User: The target is the LuxR-type helix-turn-helix domain of YhcZ from Bacillus subtilis, and the binder is an antibody Fv.

Target: EKEKYYQLTRREKDVLTEIANGKSNKEIAAALFISEKTVKTHVSNLLAKLEVADRTQAALFAVKYN

Starting design: VH: QVQLVQSGAEVKKPGSSVKVSCKASGGTFDRSEISWVRQAPGQGLEYLGYIITRSGLTRYNQKFKGRVTITADKSTSTAYMELSSLRSEDTAVYYCARAILKIDLQTAMAYWGQGTMVTVSS VL: DVVMTQSPLSLPVTLGQPASISCRSSQSLLDPFGNNWLYWFQQRPGQSPRRLIYKASNRSSGVPDRFSGSGSGTDFTLKISRVEAEDVGVYYCMQDLMEPFTFGQGTKLEIK

Where is the site?

Expert: It spans a charged helix carrying target Arg10, Arg11 and Asp14, and a loop with hydrophobic target Phe33 and Ile34. All structures and outcomes here are computed, with no measured affinities behind them. Numbering is sequential along each chain; binder residues are marked heavy or light, and unmarked ones are the target's.

User: What does heavy K102T with light P32V/W37R do?

Expert: Heavy Lys102 grazes Phe33, light Pro32 grazes Asn45, and light Trp37 has no stable partner. The mutant scores about level with the start, which remains the working design. Light Val32 also brushes Thr41, while light Arg37 sits near the similarly charged Arg10, possibly offsetting any benefit.

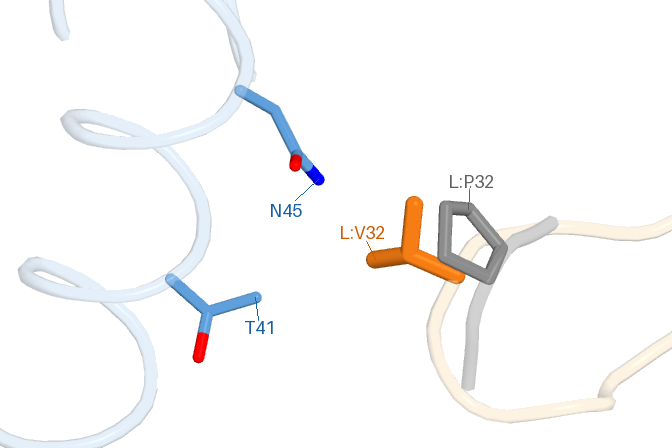
Light P32V beside target Thr41 and Asn45, with the old side chain gray, the new one orange and target residues blue. Here and below, any dashes link polar atoms that lie close in one sampled model; the discussion ignores those that don't recur across predictions.

User: And heavy R31K with light W37R/F101W?

Expert: Heavy Arg31 rests against Phe33 and light Phe101 against Arg10, while light Trp37 is unengaged. Predicted binding is essentially unchanged, so nothing is kept. Both conservative replacements preserve their contacts, and light Arg37 again approaches Arg10.

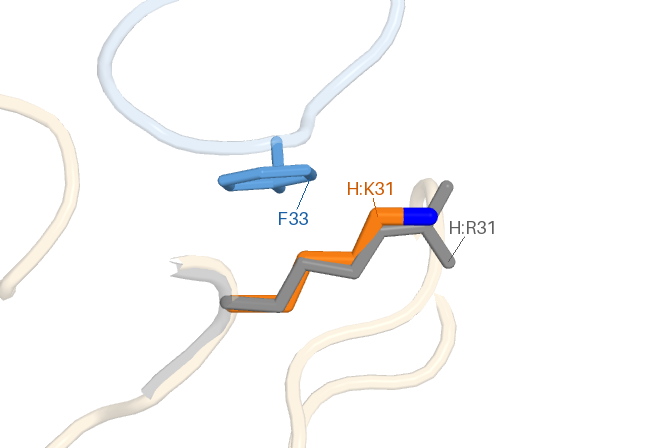
Heavy R31K beside target Phe33.

User: What about heavy R54L with light E99T?

Expert: Heavy Arg54 lies against Phe33, and light Glu99 skims Arg10 and Lys13. This mutant comes out slightly ahead in the prediction and becomes the working design. Heavy Leu54 only brushes Ala30 and Ala31, but light Thr99 meets Arg10 and hydrogen-bonds to Lys13. The small hydroxyl side chain may fit better, though neither replacement is tested alone.

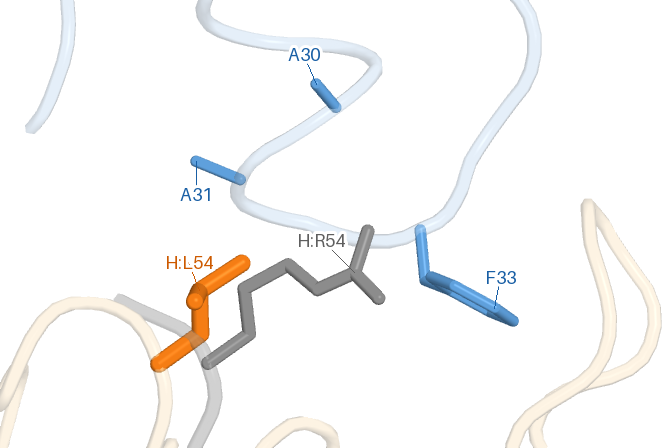
Heavy R54L with target Ala30, Ala31 and Phe33.

User: How does heavy A108T with light P32V/S60D fare?

Expert: Of the old residues, only light Pro32 reaches the target, grazing Asn45. There is a slight predicted gain, and all three replacements carry forward. Heavy Thr108 skims Arg10, light Val32 skims Thr41 and Asn45, and light Asp60 has no lasting contact. Such faint contacts don't explain the gain.

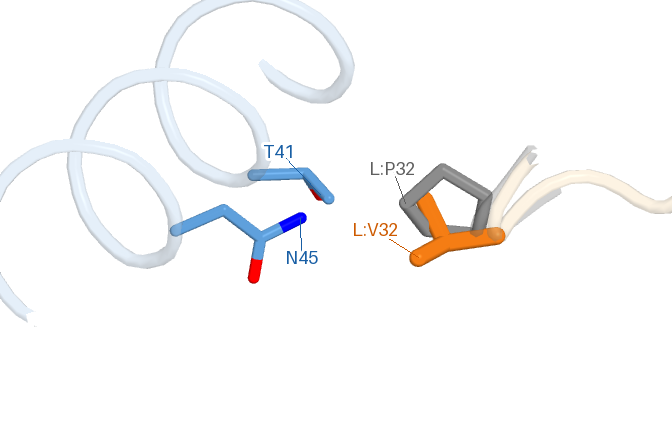
Light P32V near target Thr41 and Asn45.

User: And heavy L54M with light L97D?

Expert: Heavy Leu54 now rests on Phe33; light Leu97 lies against Thr9 and shares a backbone hydrogen bond with Arg10. The mutant is predicted to bind better and becomes the working design. Heavy Met54 keeps Phe33, and light Asp97 keeps only the backbone bond. Elsewhere, heavy Tyr50, Ser55 and Gln62 gain hydrogen bonds to target Arg10, Glu18 and Tyr6, respectively. An acid may suit this arginine-rich region, or the interface may settle more favorably overall.

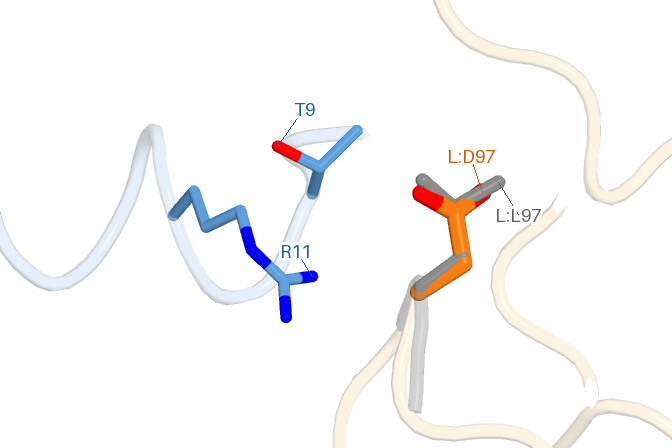
Light L97D with target Thr9 and Arg11.

User: What happens with heavy I103M and light D97E?

Expert: Heavy Ile103 contacts Phe33 and Ile34, and light Asp97 has its backbone bond to Arg10. The prediction is about even, so the working design stands. Heavy Met103 adds Ser35, and light Glu97 adds Thr9 and a salt bridge to Arg11. Heavy Met54 loses Phe33 and heavy Gln62 loses Tyr6, perhaps cancelling those additions.

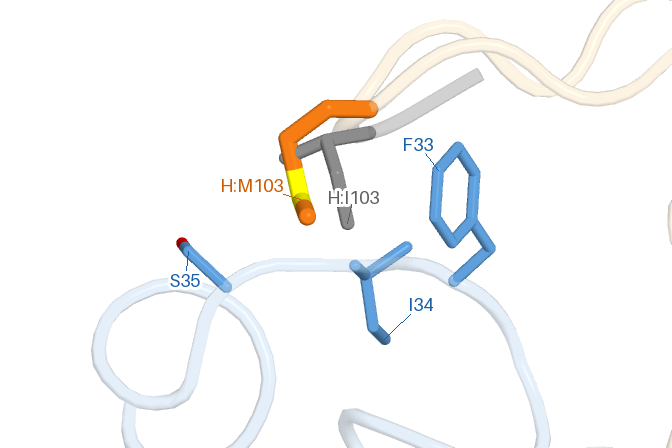
Heavy I103M with target Phe33, Ile34 and Ser35.

User: What about heavy L57Y/Q106Y?

Expert: Heavy Leu57 lies across Asp14, Thr17 and Glu18. Heavy Gln106 touches Ile34 and hydrogen-bonds to the Leu32 backbone and, through its own backbone, to Arg11. The mutant scores far below the working design. Heavy Tyr57 bonds to Asp14 and heavy Tyr106 to Arg10, but the glutamine's bonds vanish and heavy Tyr50 loses most of its contacts. The added rings probably crowd it.

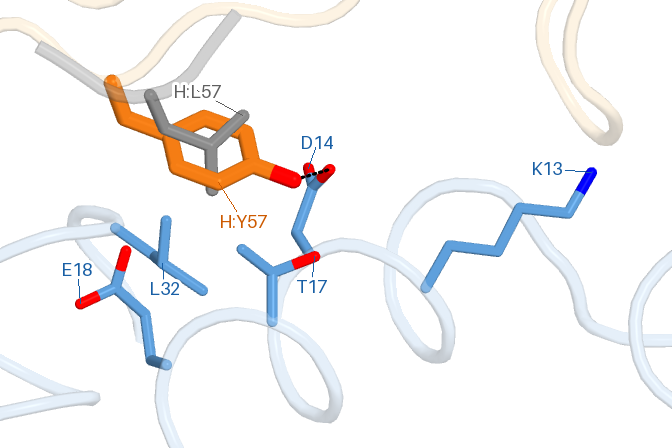
Heavy L57Y with target Asp14, Thr17, Glu18 and Leu32.

User: And heavy E33D with light D97Y?

Expert: Heavy Glu33 forms a salt bridge with Arg10, which light Asp97 holds backbone to backbone. This mutant is less likely to bind, by the model, and is dropped. Both interactions survive and light Tyr97 reaches Thr9, but heavy Met54 and heavy Asp104 lose contacts with Phe33. The shorter acid may shift the fit, or the light chain's lost charge may matter.

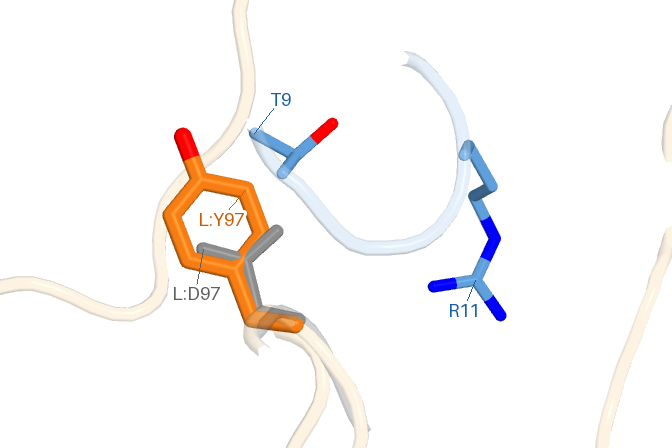
Light D97Y with target Thr9 and Arg11.

User: How about heavy Q106V with light W37Q?

Expert: Heavy Gln106 links Arg11, Leu32 and Ile34, and in the working design light Trp37 leans on Arg11. The result is a predicted loss, so neither is kept. Heavy Val106 merely rests against Arg11, and light Gln37 finds no steady partner. Losing the glutamine's reach and polar amide is a plausible cause.

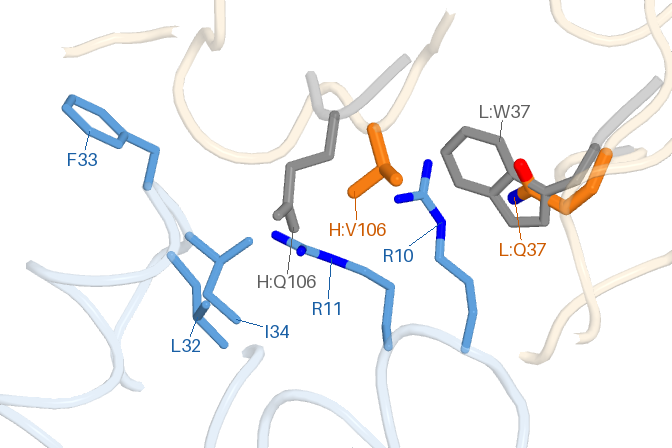
Heavy Q106V and light W37Q with target Arg11, Leu32 and Ile34.

User: What does heavy Y50D with light W37D/D97S do?

Expert: Heavy Tyr50 both touches and hydrogen-bonds to Arg10 and Asp14; light Trp37 meets Arg11, and light Asp97 the Arg10 backbone. The mutant is predicted to bind far worse and is discarded. Light Asp37 pairs with Arg11 and light Ser97 keeps the backbone bond, but heavy Asp50 disengages. A new salt bridge apparently cannot make up for the missing tyrosine.

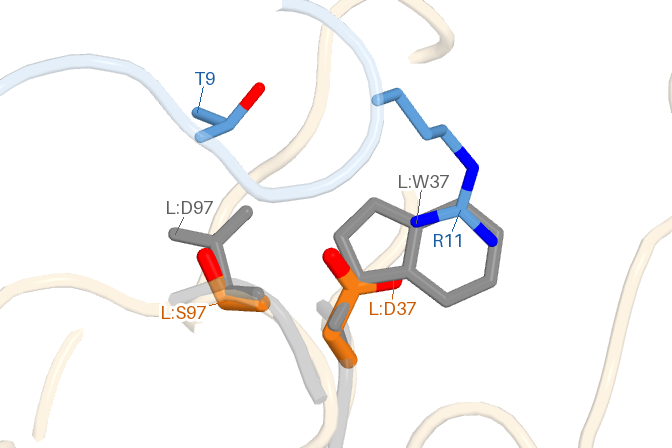
Light W37D/D97S with target Thr9 and Arg11.

User: And heavy Y50E with light M98Y?

Expert: Heavy Tyr50 spans Arg10 and Asp14, while light Met98 lies along Gln7, Leu8 and Thr9. This pair comes out far behind in the prediction and is not kept. Heavy Glu50 forms a salt bridge with Arg10 but sits near the negative Asp14, and light Tyr98 loses Gln7. A neutral tyrosine can serve both opposite charges, whereas an acid likely repels one.

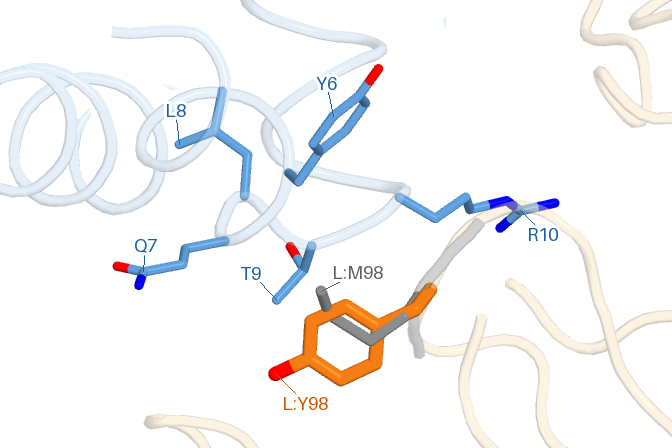
Light M98Y with target Gln7, Leu8 and Thr9.

User: What about heavy D30V with light W37M?

Expert: Heavy Asp30 grazes Phe33, and light Trp37 rests on Arg11. The mutant scores below the working design, which stays. Heavy Val30 still grazes Phe33, while light Met37 loses Arg11. That arginine finds heavy-chain partners, but heavy Tyr50 and heavy Ser55 lose their bonds to Arg10 and Glu18, suggesting an unfavorable rearrangement.

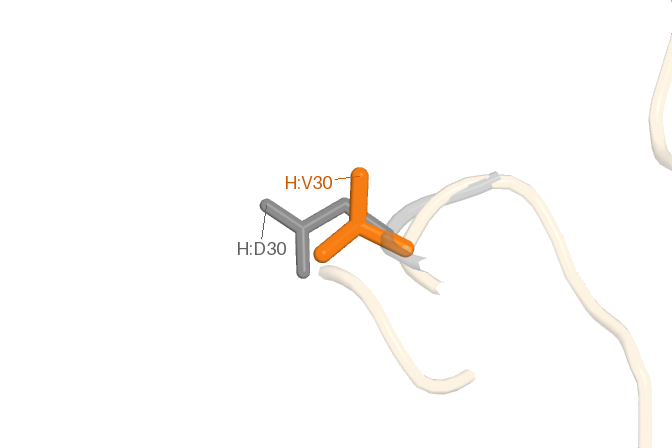
Heavy D30V, with no target residue close enough to draw.

User: How does heavy I103V/Q106I fare?

Expert: Heavy Ile103 covers Phe33 and Ile34, and heavy Gln106 bonds to Arg11 and Leu32. A predicted loss leaves the working design in place. Heavy Val103 keeps both contacts, but heavy Ile106 only leans on Arg11, again pointing to the glutamine's missing hydrogen bonds.

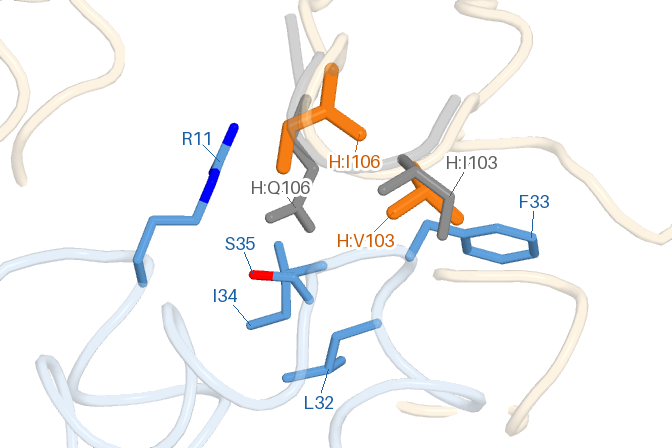
Heavy I103V/Q106I with target Arg11, Leu32, Phe33 and Ile34.

User: And heavy I52Y/I103A with light W37G?

Expert: Heavy Ile52 brushes Ala31, heavy Ile103 covers Phe33 and Ile34, and light Trp37 meets Arg11. The mutant scores about level and is not adopted. Heavy Tyr52 hydrogen-bonds to Arg11 and Asp14, heavy Ala103 keeps Ile34 and bonds to the Phe33 backbone, and light Gly37 loses contact. The tyrosine may compensate for the trimmed side chains.

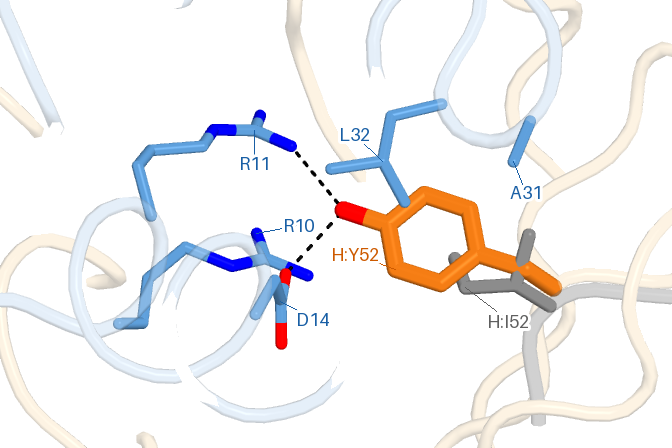
Heavy I52Y with target Arg11, Asp14, Ala31 and Leu32.

User: Which design is best overall?

Expert: The one carrying heavy R54M/A108T and light P32V/S60D/L97D/E99T. It is predicted to bind far better than the start, with a confidently modelled interface.

Final design: VH: QVQLVQSGAEVKKPGSSVKVSCKASGGTFDRSEISWVRQAPGQGLEYLGYIITMSGLTRYNQKFKGRVTITADKSTSTAYMELSSLRSEDTAVYYCARAILKIDLQTTMAYWGQGTMVTVSS VL: DVVMTQSPLSLPVTLGQPASISCRSSQSLLDVFGNNWLYWFQQRPGQSPRRLIYKASNRDSGVPDRFSGSGSGTDFTLKISRVEAEDVGVYYCMQDDMTPFTFGQGTKLEIK

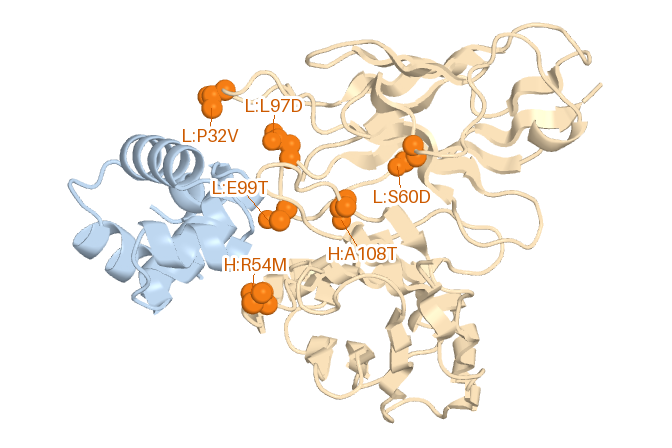
The final complex, target pale blue and binder pale orange, with side chains that differ from the start as orange spheres.

User: What does this target want from a binder?

Expert: The predictions favor acids facing Arg10 and Arg11, as at heavy Glu33 and light Asp96, but neutral heavy Tyr50 between Arg10 and Asp14. Heavy Leu57, heavy Arg59 and light Thr99 cover more of that helix. At the Phe33 loop, they favor hydrophobic heavy Met54, Leu101 and Ile103, backed by hydrogen bonds from heavy Asp104 and Gln106. Light position 97 appears to accept either acid.

Because replacements come in groups, individual effects remain inferences. Still, the predictions argue against acids at heavy position 50 and aromatic or branched hydrophobic residues at heavy position 106, even when they bring new contacts.